Biochemist: An aspartate on one helix of our target, an ArsR family transcriptional regulator from a candidate division WOR-3 bacterium, faces a cluster of hydroxyl groups on the starting nanobody.

The target sequence is MHIKIMPRMGDIFSALANPVRLKIITLLSRNERCVCEIAVAIKRERSVTSRYLASLAQVGLLKSRRKGKMVLYRLKDKRVLKLLSIGQDMIKNPVKRQREER

The starting nanobody is QVQLQESGGGLVQPGGSLRLSCAASGSVSGINTMGWYRQTPGNQRELVATISYSGTTNYADSLKGRFTISRENAENTVYLQMNSLKPEDTAIYYCKYTALVALDTYLTYWGQGTQVTVSS

In silico complex, binder last:
């Protein structure tokens, strides 16, 4: 009997604590892409790019499919985009007292 | 490339309401901030409201309580509900779309603008 191992919350945040992995998620934010496109965009060799993609897939953030001879990656759970957006909001728009100021 | 399609402008009497819409299409990013700015002749564009992908809003102080920004992420569309309109609200309203295209790289797109005229 195989028990499906689910990622822990710490595994998700650990995966996101890397600028290259954040860039990959941003690239995939609307459209799936092949490994070659991602490699060019992050300026890495294909083998290095595949390792980054595998690490993100292992924690359940990405999934892949085959289209002909290409392997295409996409976000598995688009809620990761809200995490990144909240992170950006914290940097660019610090918390204000919204009920009194606007 | 991102294309912005604005709609909902027009002529309205003081005290009236309008709802502006702006839909983004093309190479849209899932991590983006959308918003509205307005401009009168001889002046710089001024902030009206913005809304981040996660739903965080920001309003110009002078518009508190009259205008409400919202968005539909599935359609990459932002809305501006304008109530209790005054002649001072007469302006060209521009949709702004700011997308994160790399970790620290942003691209900004502007709509063509839609005229809002409030007159008796």
């Amino acid at each position: 009997m195989h028990i499906k191992i689910m990622p822990r919350m710490g595994d998700i945040f650990s995966a996101l604590a890397n600028p290259v992995r954040l860039k990959i998620i941003t690239l995939l934010s609307r459209n799936e892409r092949c490994v070659c496109e991602i490699a060019v965009a992050i300026k890495r060799e294909r083998s290095v790019t595949s390792r980054y993609l595998a690490s993100l897939a292992q924690v359940g953030l990405l999934k892949s499919r085959r289209k002909g001879k290409m392997v295409l990656y996409r976000l598995k759970d688009k809620r990761v985009l809200k995490l990144l957006s909240i992170g950006q909001d914290m940097i660019k728009n610090p918390v204000k007292r919204q009920r009194e100021e606007r | 490339q991102v294309q912005l399609q604005e709609s909902g402008g027009g002529l309205v009497q003081p005290g009236g309401s309008l709802r502006l819409s702006c839909a983004a299409s093309g190479s849209v990013s899932g991590i983006n901030t959308m918003g509205w700015y307005r401009q009168t002749p001889g002046n710089q564009r001024e902030l009206v409201a913005t809304i981040s992908y996660s739903g965080t809003t920001n309003y110009a102080d002078s518009l508190k309580g009259r205008f409400t920004i919202s968005r539909e992420n599935a359609e990459n569309t932002v809305y501006l509900q304008m109530n209790s309109l005054k002649p001072e609200d007469t302006a060209i309203y521009y949709c702004k779309y700011t997308a994160l295209v790399a970790l620290d790289t942003y691209l900004t797109y502007w709509g063509q603008g839609t005229q809002v005229t409030v007159s008796s």

Numbering is sequential along each chain, with no antibody scheme. How do the two meet?

Structural biologist: Every structure and outcome here is a computed prediction, with no laboratory measurement behind it. That aspartate is target Asp89, hydrogen-bonded by Ser52, Ser54 and Thr56 in the binder's CDR2 loop. Binder Ile31 in CDR1 and Tyr53 in CDR2 lie against the same helix, while Leu100 and Leu103 in CDR3 reach the helix carrying target Leu22 and Thr26.

Biochemist: Does the S54N+Y59L mutant gain or lose affinity against this baseline?

Structural biologist: It loses predicted affinity. Binder Ser54 hydrogen-bonds to target Asp89 and, through its backbone, Ser85, whereas binder Tyr59 has no steady contact. Asparagine may fit poorly there, but the mutant has no reliable pose to show it.

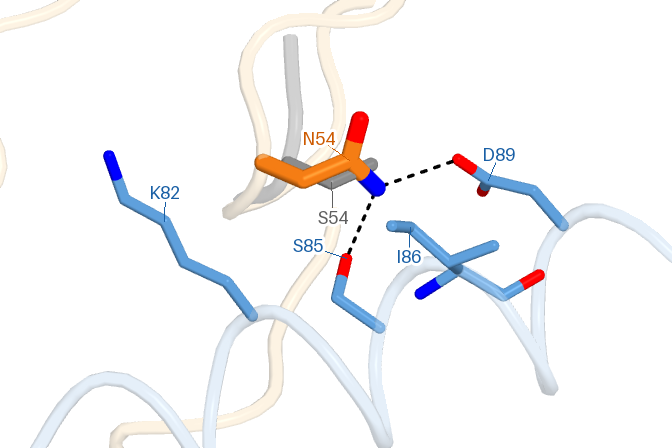
S54N beside target Lys82, Ser85, Ile86 and Asp89, with the old side chain gray, the new one orange and target residues blue. Dashes in these pictures mark polar contacts in a single prediction; the text counts only contacts that most of the models share.

Biochemist: Is binding better after V28I+T57A?

Structural biologist: It is predicted to be about unchanged, so the baseline stays. Binder Val28 only grazes target Arg30, and binder Thr57 has no lasting partner. There may be little to lose, though the new contacts are uncertain.

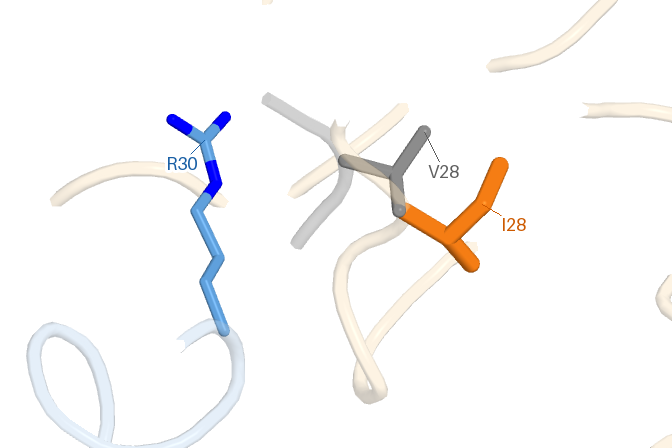
V28I beside target Arg30.

Biochemist: What is the expected outcome of V28I+Y53L+T108D?

Structural biologist: Binding is likely impaired. Binder Tyr53 rests on target Leu81, Lys82 and Ser85, a surface leucine may cover less well than a broad ring. Binder Val28 and Thr108 offer little or no contact, so Y53L is the suspect, although it isn't isolated and the pose is unresolved.

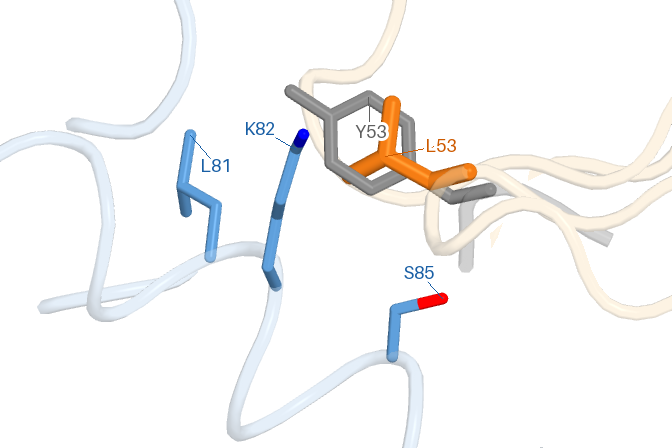
Y53L with target Leu81, Lys82 and Ser85.

Biochemist: Is S52G+L100I an improvement?

Structural biologist: No, a predicted step backward. Glycine removes the binder Ser52 hydroxyl that bonds to target Asp89. Isoleucine branches closer to the backbone than binder Leu100, which sits against target Thr26 and Gln88. Either could matter, and no dependable pose separates them.

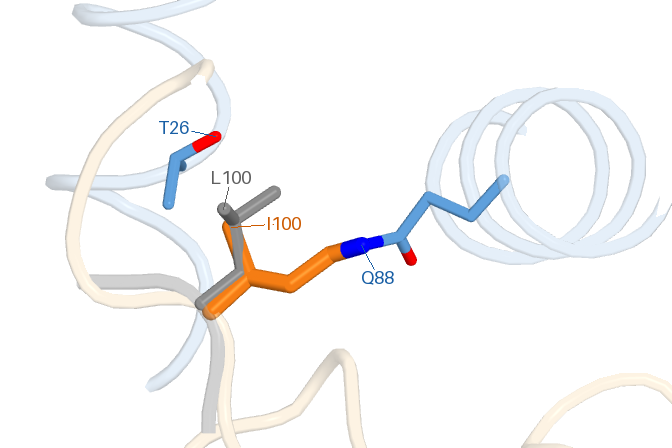
L100I near target Thr26 and Gln88.

Biochemist: Is S29A+G30Q+S54F likely to hurt the interaction?

Structural biologist: Yes, it is expected to. Binder Ser29 and the Gly30 backbone both hydrogen-bond to the target's own Ser29. The mutant, which cannot be placed confidently, gives up a hydroxyl and a flexible glycine there, plus a hydroxyl facing target Asp89.

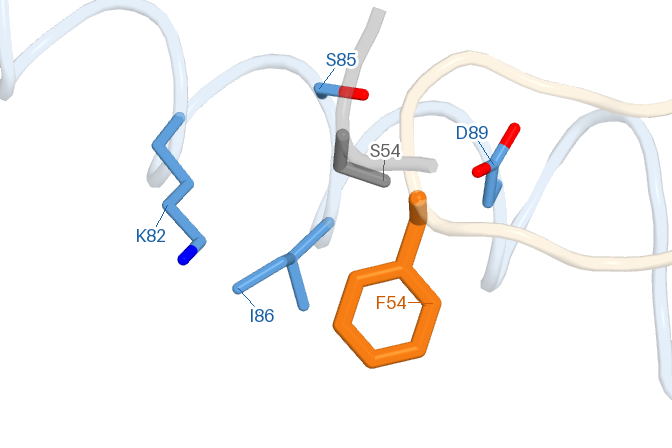
S54F with target Lys82, Ser85, Ile86 and Asp89.

Biochemist: Does I31P+S52I+N58I gain or lose affinity?

Structural biologist: It loses modelled affinity, with no clear pose. Binder Ile31 nestles against target Leu81 and Leu84, and proline could distort its loop. S52I removes a hydrogen-bond donor to target Asp89, while binder Asn58 has no steady contact to lose.

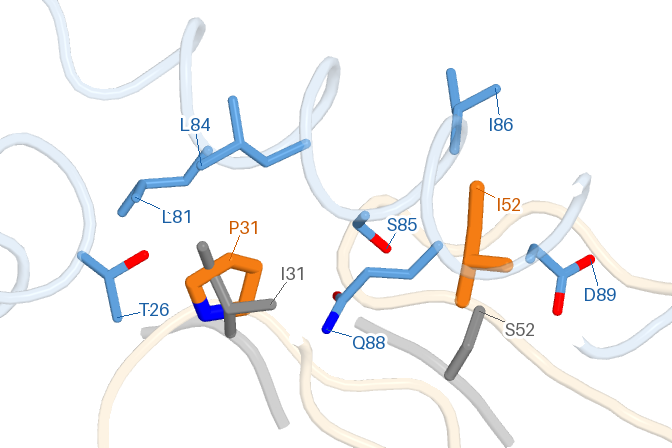
I31P and S52I near target Leu81, Leu84, Ser85 and Asp89.

Biochemist: Is binding better after Y53H+S54Y+Y106A?

Structural biologist: No, it is predicted to be worse. The binder's ring at 53 shrinks, its small residue at 54 turns bulky, and its Tyr106 hydroxyl, bonded to target Gln88, disappears. With the new arrangement uncertain, I can't divide the blame.

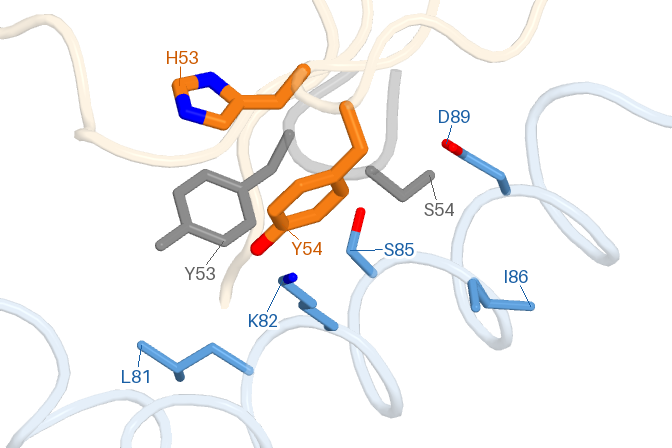
S54Y and Y53H near target Leu81, Lys82, Ser85 and Asp89.

Biochemist: What should we expect from Y53D+Y59T+Y106F?

Structural biologist: Likely weaker binding, by the prediction. Aspartate might seem to suit target Lys82, but it sacrifices the ring lying on target Leu81. Phenylalanine also cannot keep the hydrogen bond to target Gln88. No trustworthy pose confirms either explanation.

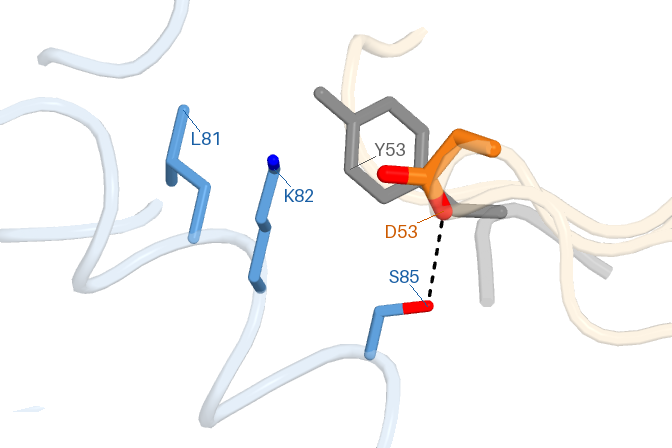
Y53D with target Leu81, Lys82 and Ser85.

Biochemist: Does V28S+I31W+Y106S improve on the baseline?

Structural biologist: No, it is a computed setback. Tryptophan may be too large for binder Ile31's place beside target Leu81 and Leu84, and serine at binder 106 may fall short of target Gln88. Both are inferences from the old contacts alone.

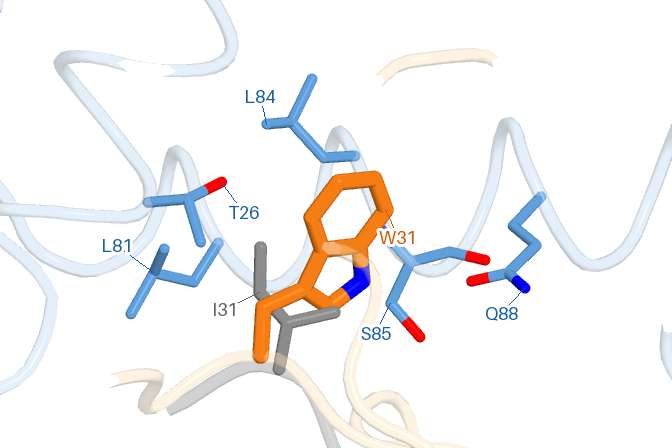
I31W among target Thr26, Leu81, Leu84, Ser85 and Gln88.

Biochemist: Would I31L+S52Y hurt the interaction?

Structural biologist: Yes, that is the prediction, though the pose is unsettled. Leucine keeps binder position 31 hydrophobic in a different shape. Tyrosine keeps a hydroxyl at binder 52 but carries it much farther out, perhaps overshooting target Asp89.

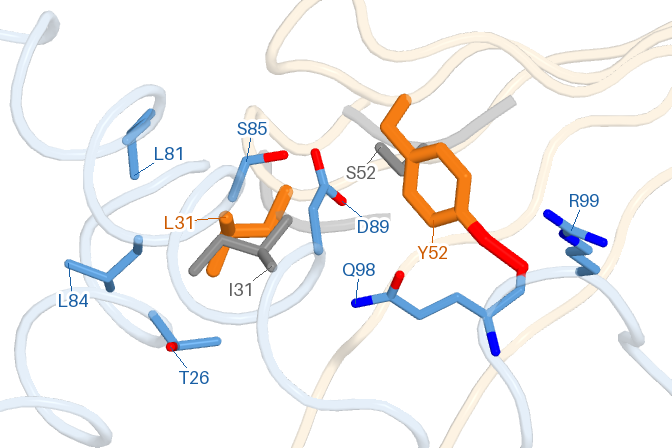
I31L and S52Y near target Leu81, Leu84, Ser85 and Asp89.

Biochemist: Does I31V alone gain or lose affinity?

Structural biologist: Neither; predicted affinity is conserved, and the baseline keeps Ile31. Valine is also branched and hydrophobic, so it may serve target Leu81 and Leu84 similarly, although its placement is uncertain.

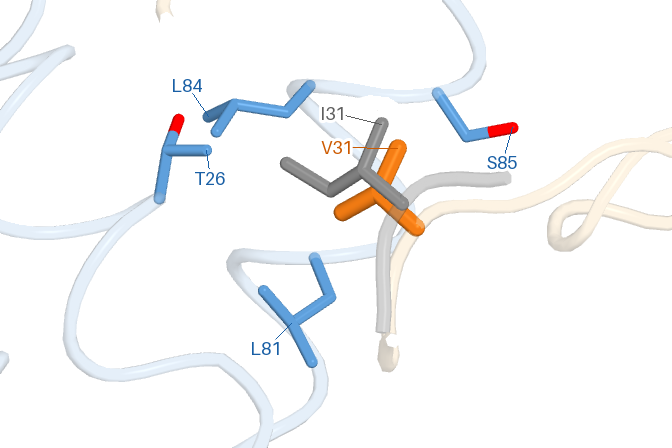
I31V among target Thr26, Leu81, Leu84 and Ser85.

Biochemist: Is binding better after S54D+Y59F+L103V, or not?

Structural biologist: It is computed to be worse, without a firm pose. Aspartate at binder 54 would put a negative charge beside target Asp89. Shortening binder Leu103 could also loosen its contact with target Pro19 and Leu22.

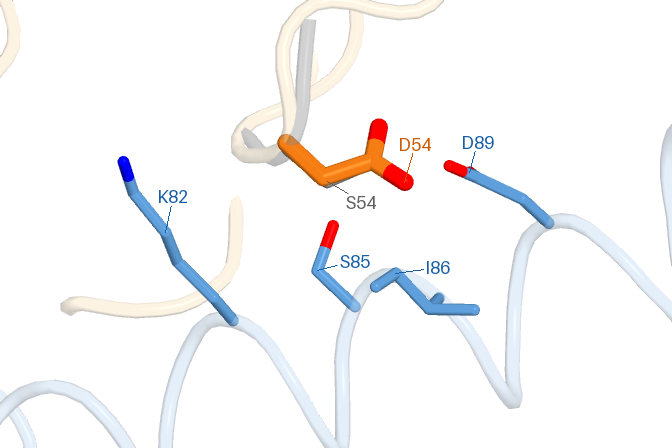
S54D, laid onto the earlier design's pose, with target Lys82, Ser85, Ile86 and Asp89.

Biochemist: What is the expected result of S54H+T57N+L103D?

Structural biologist: Binding is likely impaired. Histidine may crowd target Asp89, and aspartate at binder 103 offers charge to the nonpolar target Pro19 and Leu22. The new contacts are too uncertain to check this.

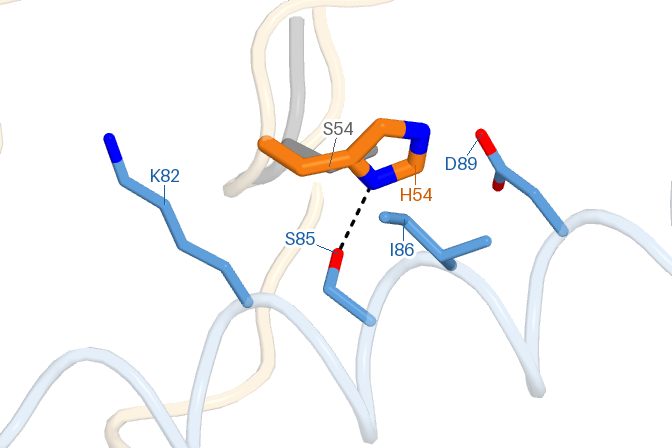
S54H with target Lys82, Ser85, Ile86 and Asp89.

Biochemist: Is A99I an improvement?

Structural biologist: Yes, a predicted improvement, and it becomes the baseline. Binder Ala99 has no steady partner, but isoleucine reaches target Arg30, whose long side chain offers a packing surface as well as charge.

The effects spread. Binder Ser29 gains hydrogen bonds to the target Ser29 backbone and, from its own backbone, to target Arg30, while binder Ile31 adds contact with target Ser85. Binder Leu100 leaves target Gln88, and binder Leu103 leaves target Pro19, apparently an affordable trade.

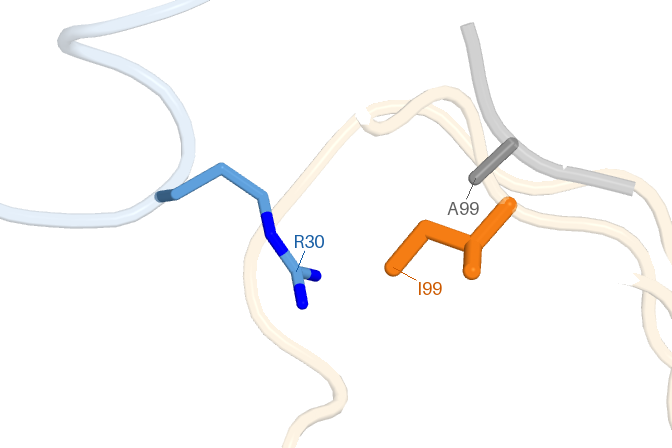
A99I beside target Arg30.

Biochemist: Is S27H+S54A likely to hurt that baseline?

Structural biologist: No, it is predicted to help, and both changes carry forward. Binder Ser27 bonds to target Arg30 only through its backbone. Histidine keeps that bond, lies against the arginine, and hydrogen-bonds to both its side chain and its backbone.

Binder Ala54 gives up the bond to target Asp89, but keeps the backbone bond to target Ser85 and the contact with Ile86, and now presses against Ser85 too. Binder Ser29 loses its bond to the target Ser29 backbone. The histidine plausibly drives the gain, but neither change appears alone.

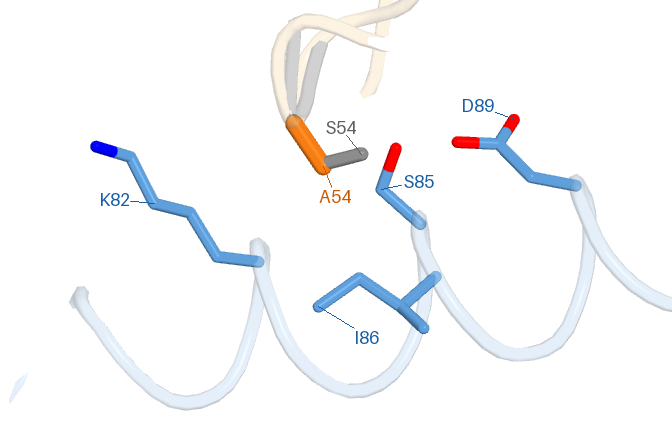
S54A with target Lys82, Ser85, Ile86 and Asp89.

Biochemist: Does V28T+A102D+Y106T gain or lose affinity?

Structural biologist: It gains predicted affinity, and all three changes join the baseline. Binder Ala102 just brushes target Thr26, whereas aspartate forms a salt bridge with target Lys23. Binder Thr28 grazes target Arg30 as valine does. Binder Tyr106, by now bonded to target Gln88 and Lys92, gives way to a threonine with no steady contact. The charge pair may outweigh that loss, though its share isn't isolated.

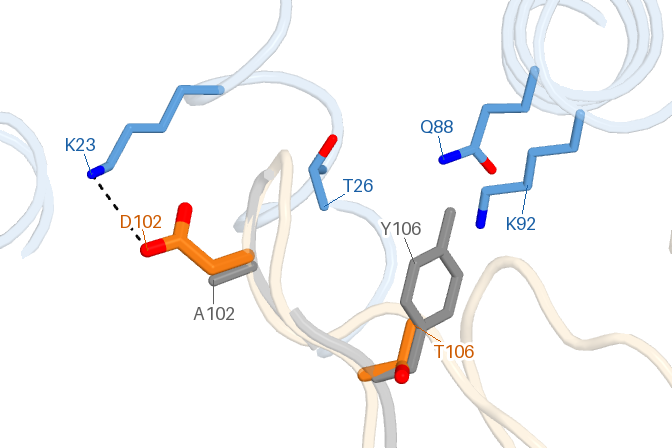
A102D and Y106T with target Lys23, Thr26, Gln88 and Lys92.

Biochemist: Is binding better after S29D+A54S+I99A?

Structural biologist: No, it is predicted to be far worse, so the baseline stands. Binder Asp29 keeps serine's contacts with target Arg30 and adds a salt bridge to target Lys78, and binder Ser54 regains the bond to target Asp89. But binder Ala99 hardly reaches target Arg30, and binder Ile31 loses target Ser85.

Lost packing is a reasonable suspect, since A99I helps on its own. The new polar contacts may also fail to repay the cost of shedding water. The contacts don't fully explain so large a drop.

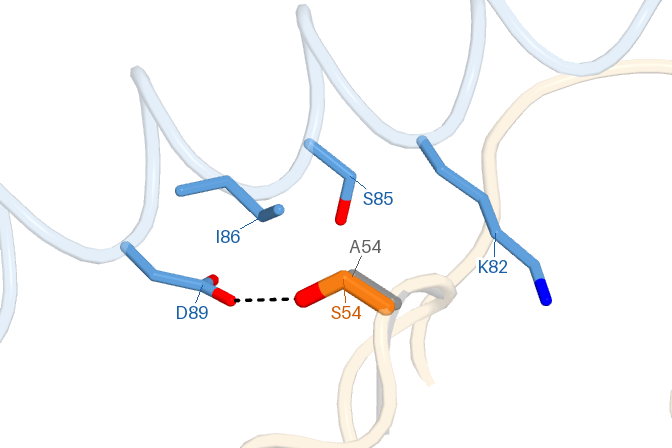
A54S with target Lys82, Ser85, Ile86 and Asp89.

Biochemist: Which design is best overall?

Structural biologist: The one carrying S27H+V28T+S54A+A99I+A102D+Y106T. Its predicted binding is far better than the starting nanobody's, with moderate confidence in the interface.

Its sequence is QVQLQESGGGLVQPGGSLRLSCAASGHTSGINTMGWYRQTPGNQRELVATISYAGTTNYADSLKGRFTISRENAENTVYLQMNSLKPEDTAIYYCKYTILVDLDTTLTYWGQGTQVTVSS

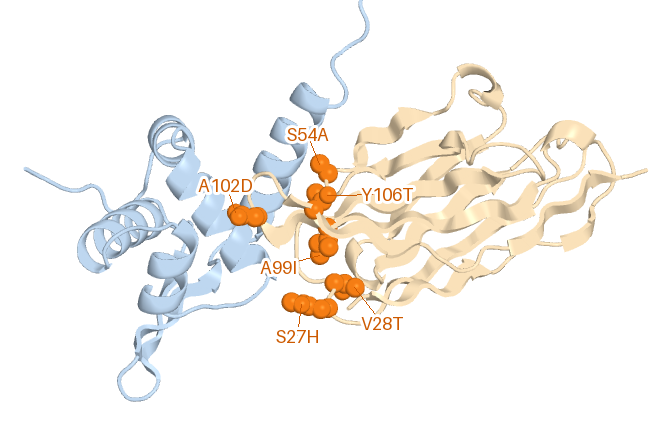
The whole final complex, with the target pale blue, the binder pale orange and side chains that differ from the start as orange spheres.

Biochemist: What does this target want from a binder?

Structural biologist: The predictions favor surrounding target Arg30, with binder Ile99 supplying hydrophobic packing and His27 and Ser29 adding contact and hydrogen bonds. Next door, binder Gly30 pairs backbone to backbone with target Ser29. Only Ile99 has its benefit shown by a single change.

Along the target helix from Leu81 to Asp89, they favor isoleucine or valine at binder 31, tyrosine at 53, a small residue at 54, and short hydroxyl side chains at 52 and 56. On the other helix, they favor an acid at binder 102 for target Lys23, and leucines at binder 100 and 103 for target Thr26 and Leu22.

They argue against trimming binder Ile99, enlarging positions 52 or 54, or replacing Tyr53 or Leu103, although those losses all come from combined changes. They also caution against giving up packing for extra hydrogen bonds or salt bridges, which don't guarantee better predicted binding.